# Nanobody mutants against ribosomal protein eS24

The target was small ribosomal subunit protein eS24 from a Candidatus Bathyarchaeota archaeon.

Target sequence: MVEAKIVKEVENPLLKRREILFEVPHPRGHTPSVAEAREAVSALKNAPLEAVYVLSLRSMSGRQSSIGRAHVYLSPDYAKIEPEHVRIANLPPQEKKQRKEELKKRKMEMKAKAVGGKK

Starting nanobody, numbered sequentially along its chain: QVQLVESGGGLVQPGGRLRLSCAASGFTFSTNPMQWYRQSPGTERELVAAIGPSGWFTDYGDSVKGRFTISRDNAKTTVYLEMNSLKPEDTATYYCSAYYDGRTYWGRGTQVTVSS

All structures here were computed, and every effect on binding is a judgment drawn from the predicted interface, not a measurement.

## CDR1 and CDR2 along the target helix

The first mutant combined N32Y in CDR1 with F57M in CDR2. Predicted binding fell sharply below the baseline, initially the starting design, and the complex could not be modelled reliably. Binder N32 had rested against target P48, while binder F57 covered a nonpolar patch formed by target A4, A40, A43 and L44.

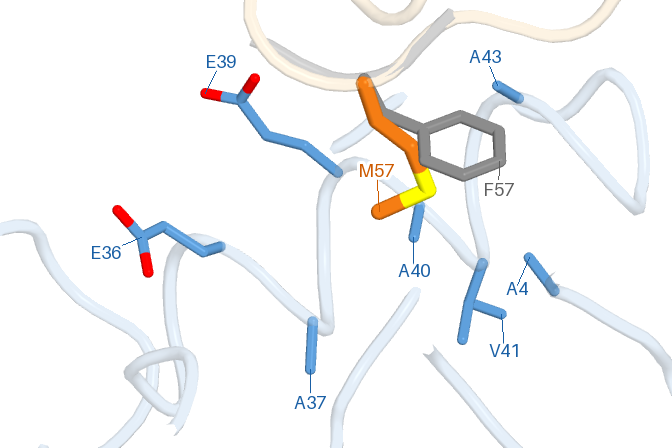
F57M laid onto the baseline pose near target A4, A40 and A43, with the old side chain gray, the new one orange and target residues blue. Each close-up shows one of several predicted models, with close polar atoms joined by dashes; the text follows the consensus of the predictions, so the two can differ.

N32K with F57L also made the modelled interaction much weaker, with an uncertain pose. Leucine, like methionine, is hydrophobic but lacks phenylalanine's flat face. That may matter on this patch, although both mutants also lengthened binder residue 32.

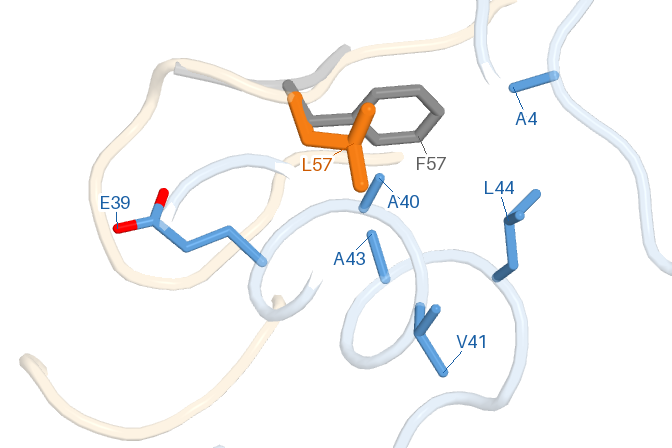
F57L laid onto the baseline pose near target A4, A40, A43 and L44.

P33F in CDR1 and D59Y in CDR2 were together computed to be strongly unfavorable, and no dependable pose emerged. Binder P33 had nestled against target S42, A43, N46 and A47, whereas binder D59 only grazed target L44. Either aromatic ring could have crowded the interface.

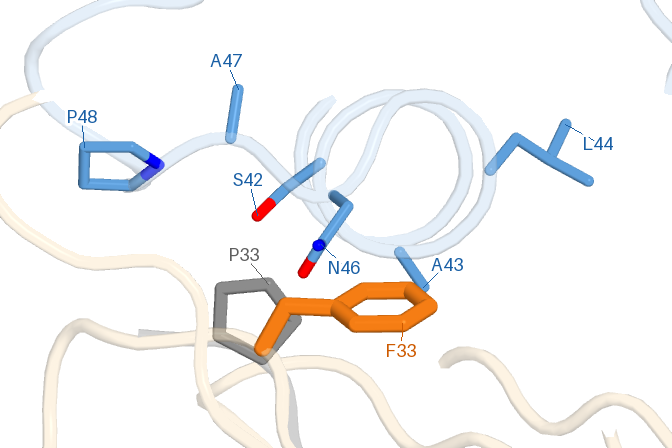
P33F laid onto the baseline pose near target S42, A43, N46 and A47.

Pairing I51L with S54G in CDR2 reduced predicted binding and left the placement in doubt. Binder I51 had only brushed target A43, but binder S54 hydrogen-bonded to target E39 through both backbone and side chain. Glycine removes the hydroxyl, a plausible cost.

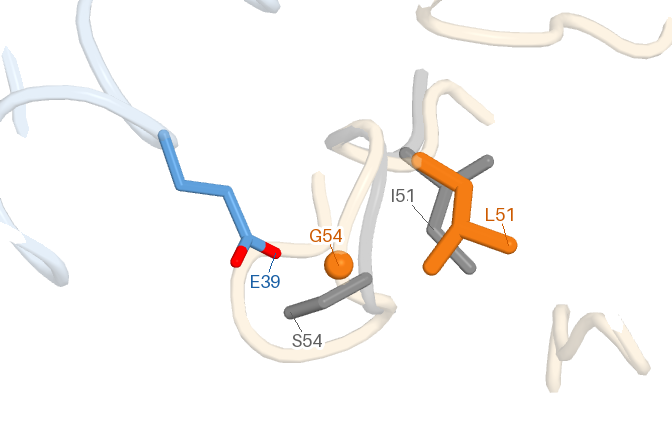
S54G and I51L, shown with target E39.

With G55D in CDR2 and Y99R in CDR3, the modelled interface deteriorated greatly and lacked a trustworthy pose. Binder G55 had lain at the edge of target E39, which an aspartate might repel. Arginine also replaced the binder ring that had leaned on target N46.

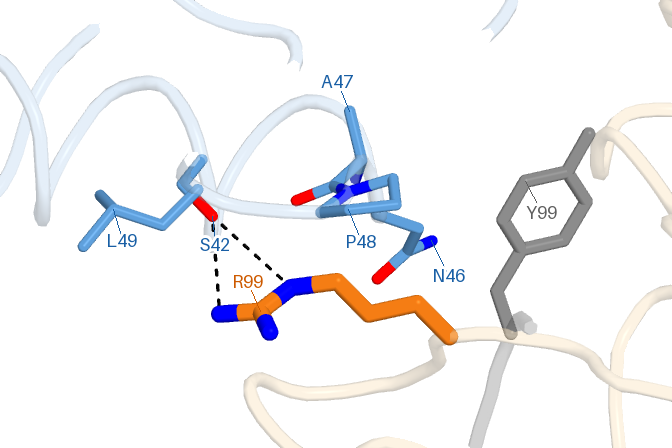
Y99R near target N46, A47 and P48.

P33A alone was predicted to weaken binding severely, leaving the pose unresolved. With this mutation isolated, the binder's proline evidently mattered. Its ring probably both filled the space by target S42, A43, N46 and A47 and stiffened CDR1.

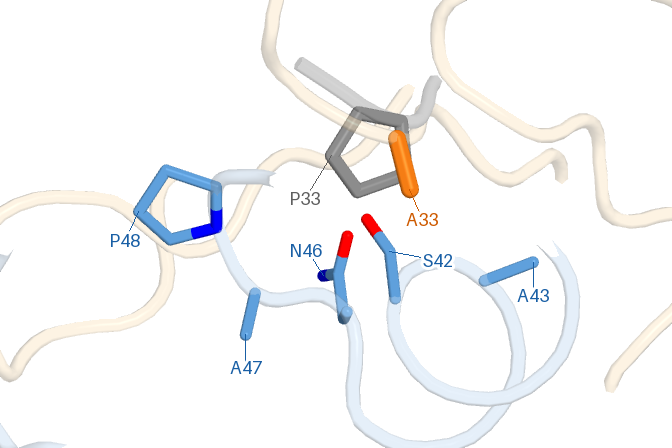
P33A beside target S42, A43, N46 and A47.

The CDR1 pair T31H and P33V cut predicted binding drastically, again without a reliable complex. Binder T31 had hydrogen-bonded to target E50 and, backbone to backbone, to target L49. Valine approaches proline in size but lacks its backbone constraint, so either mutation could have been responsible.

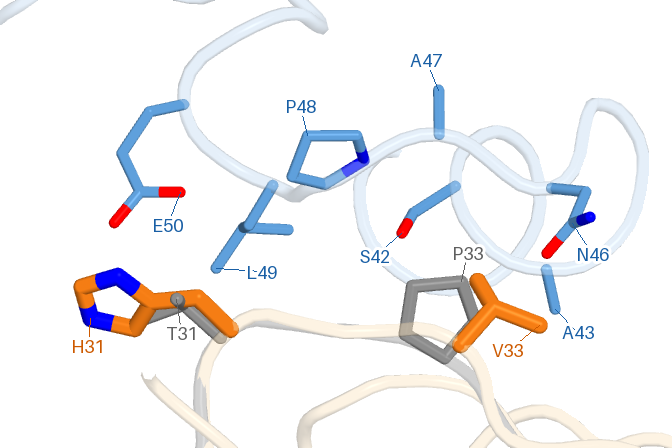
P33V and T31H laid onto the baseline pose near target A43, N46, L49 and E50.

W56Y in CDR2 gave a weaker modelled interaction and an ill-defined pose. The binder's tryptophan had lain against target P27 and E36, and the smaller tyrosine ring may have covered that surface less well.

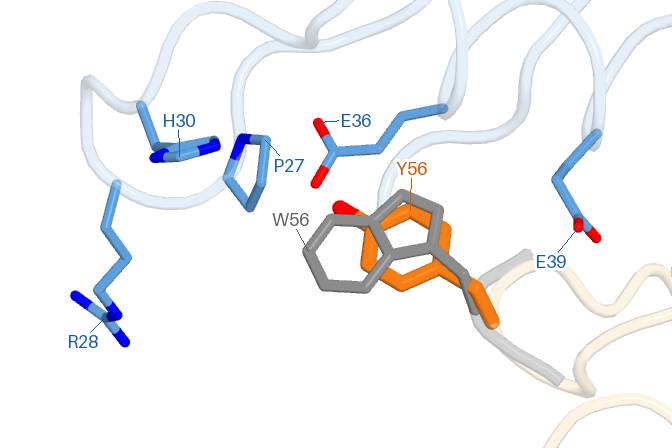
W56Y near target P27 and E36.

G55Y with Y99G was computed to be unfavorable, with no convincing placement. It put bulk near target E39 and removed the binder side chain that met target N46. As with the earlier mutant at these positions, the two effects could not be separated.

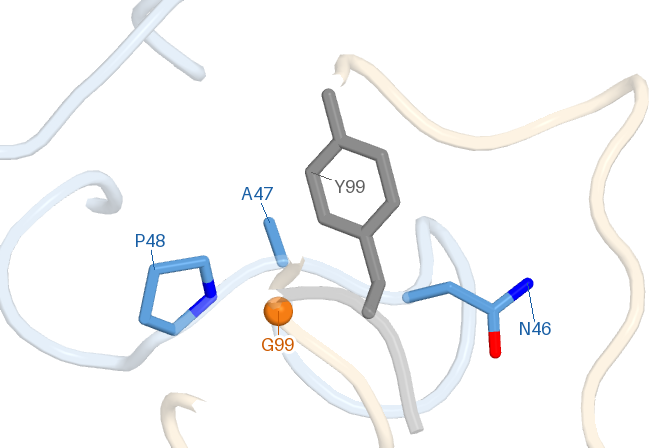
Y99G near target N46, A47 and P48.

## The helix end and neighboring loops

A50Q in CDR2 together with T104N in CDR3 improved predicted binding, and this mutant became the baseline. Neither original residue had touched the target consistently. Binder Q50 now just reached target A43 and L44, and binder N104 brushed target N46. Amides may suit the exposed polar groups at a helix end, although these contacts were light.

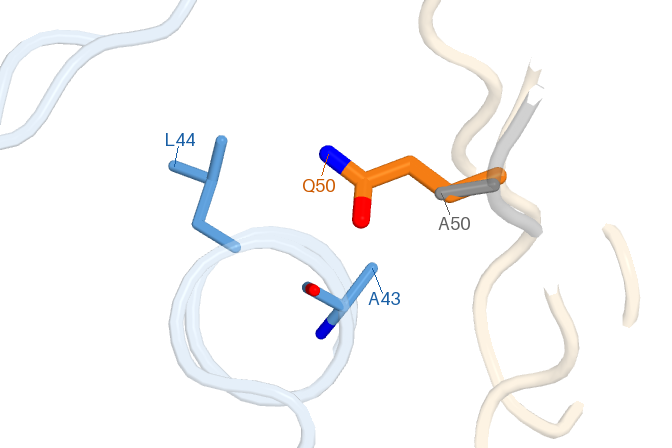
A50Q beside target A43 and L44.

Adding N32P and S54A made the modelled interface deteriorate markedly, and its pose became uncertain. Proline could have distorted CDR1 beside target P48. Alanine, like glycine before it, lacked the hydroxyl that binder S54 had offered to target E39.

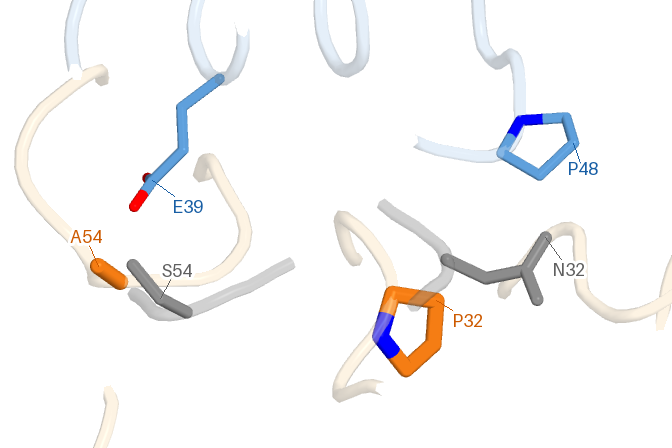
S54A and N32P, shown with target E39 and P48.

G102M in CDR3 was predicted to strengthen binding and was carried forward. The binder's glycine had made no lasting contact, whereas methionine settled against target S75. Its long, flexible side chain probably helped by extending the interface onto this target loop.

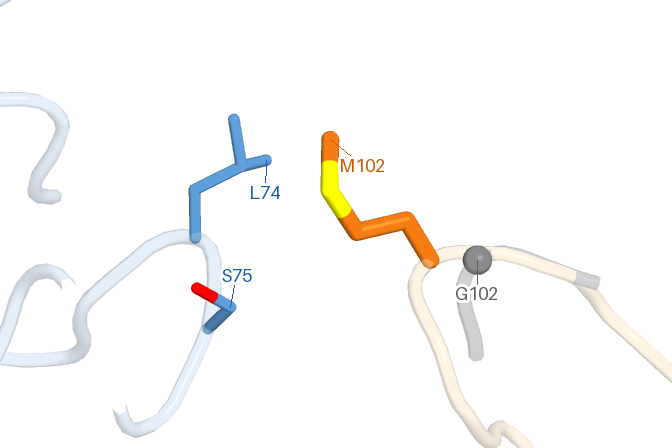
G102M beside target L74 and S75.

With D59N in CDR2 and Y100H in CDR3, the modelled interaction grew stronger, and both joined the baseline. Binder residue 59 still only skimmed target L44, and binder residue 100 still had no steady contact. New hydrogen bonds appeared elsewhere, from binder Q50 to the backbone of target A43 and from binder Y99 to that of target L74. The benefit may have been indirect and could not be assigned to either mutation.

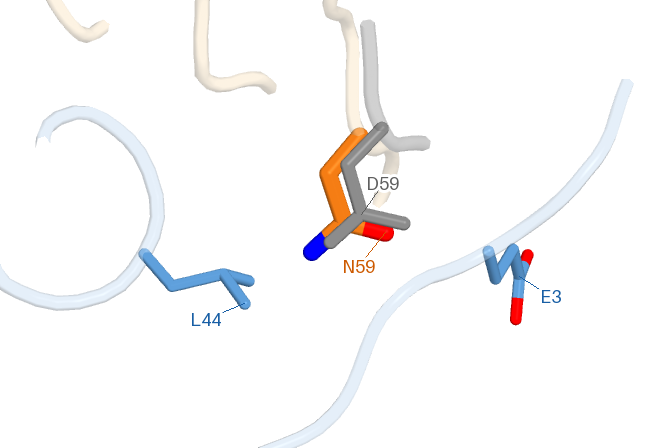
D59N near target E3 and L44.

## CDR2 around target E36 and E39

G52A was computed to be favorable and entered the baseline. The binder's glycine had made only glancing contact with target E39 and A43. Alanine sat against target E39, and binder N59 now pressed against target L44. The added methyl group may have filled a small gap and steadied the loop.

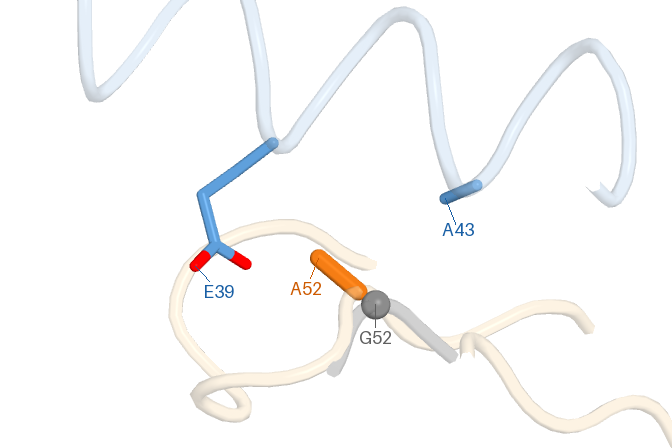
G52A beside target E39 and A43.

Predicted binding was reduced by P53M. Methionine kept the binder proline's contacts with target E39 and L49 but lost target S42, while binder W56 picked up target A40. The compact, rigid ring presumably fitted the helix better than a flexible chain.

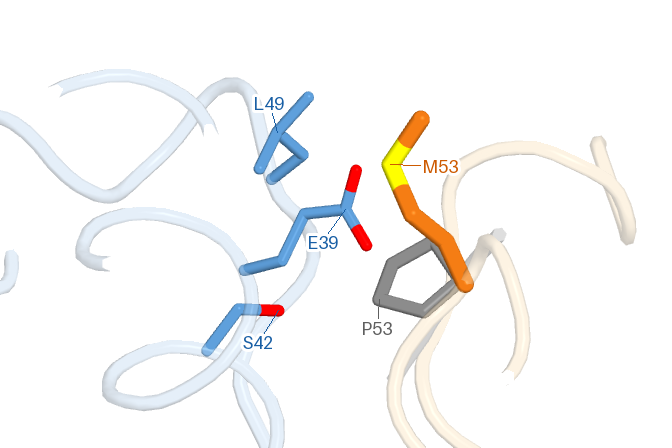
P53M among target E39, S42 and L49.

W56R weakened the modelled interaction. Arginine kept the tryptophan's contact with target E36 and added a salt bridge to it. However, binder F57 shifted from target A4 and A43 toward target E36 and E39, and binder P33 lost target A43. The charge pair apparently did not repay the disturbed packing, suggesting that tryptophan helped seat its neighbors.

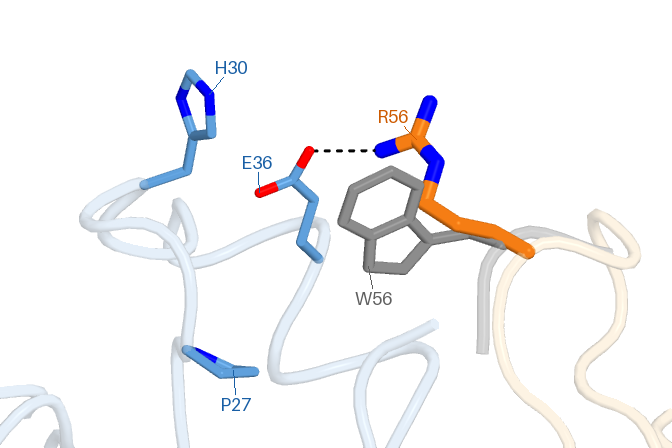
W56R near target P27, H30 and E36.

Q50R with W56F was predicted to weaken binding. Binder Q50 had by now been hydrogen-bonding to the backbones of target A43 and L44, whereas arginine merely lay against L44. Binder F56 touched target V2 and E36, but binder Q35 lost its packing against target N46, as did binder N59 against target L44. The missing hydrogen bonds and the smaller ring could both have contributed.

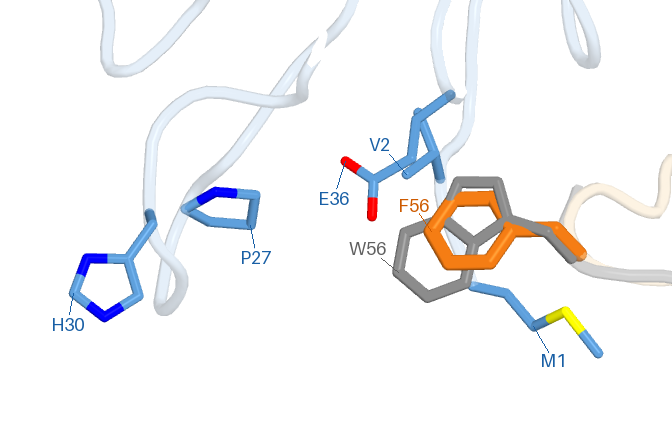
W56F near target V2, P27 and E36.

## The interface as a whole

The best design carried A50Q, G52A, D59N, Y100H, G102M and T104N. Its predicted binding was greatly improved over the start, and its interface was modelled with confidence.

Final sequence: QVQLVESGGGLVQPGGRLRLSCAASGFTFSTNPMQWYRQSPGTERELVAQIAPSGWFTNYGDSVKGRFTISRDNAKTTVYLEMNSLKPEDTATYYCSAYHDMRNYWGRGTQVTVSS

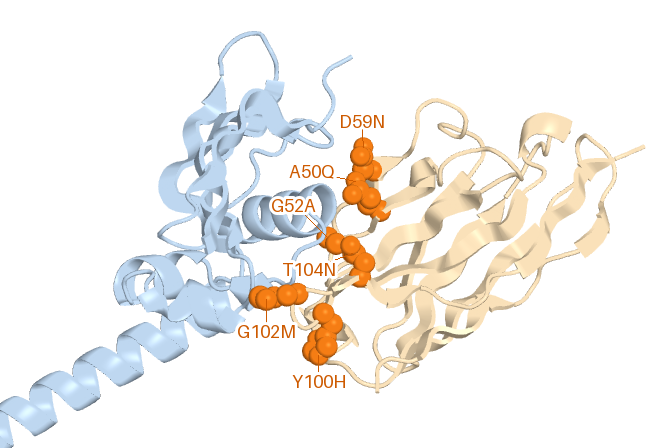
The final complex, with the target pale blue, the binder pale orange and side chains that differ from the start as orange spheres.

The predictions favor a binder that closely follows the target helix from E36 to L44. That means rigid prolines at binder positions 33 and 53, alanine at 52 against target E39, and tryptophan at 56 against target E36. Binder F57 covers the nonpolar patch around target A40, A43 and L44, although it was never changed alone.

Around this core, the favored design uses neutral polar side chains, whose individual contributions were not isolated. Binder S54 and T31 offer hydroxyls to target E39 and E50, binder Q50 bonds to the backbone at the helix end, and binder Q35 and N104 bond to target N46. In CDR3, binder Y99 links target N46, P48 and L74, while methionine at 102 reaches target L74 and S75.

The predictions argue against replacing either proline or the tryptophan, even to gain a salt bridge, and they invite caution at binder N32, S54, G55, F57 and Y99. They favor preserving established contacts and making changes where the binder has little or no contact, mostly with a modestly larger, uncharged side chain.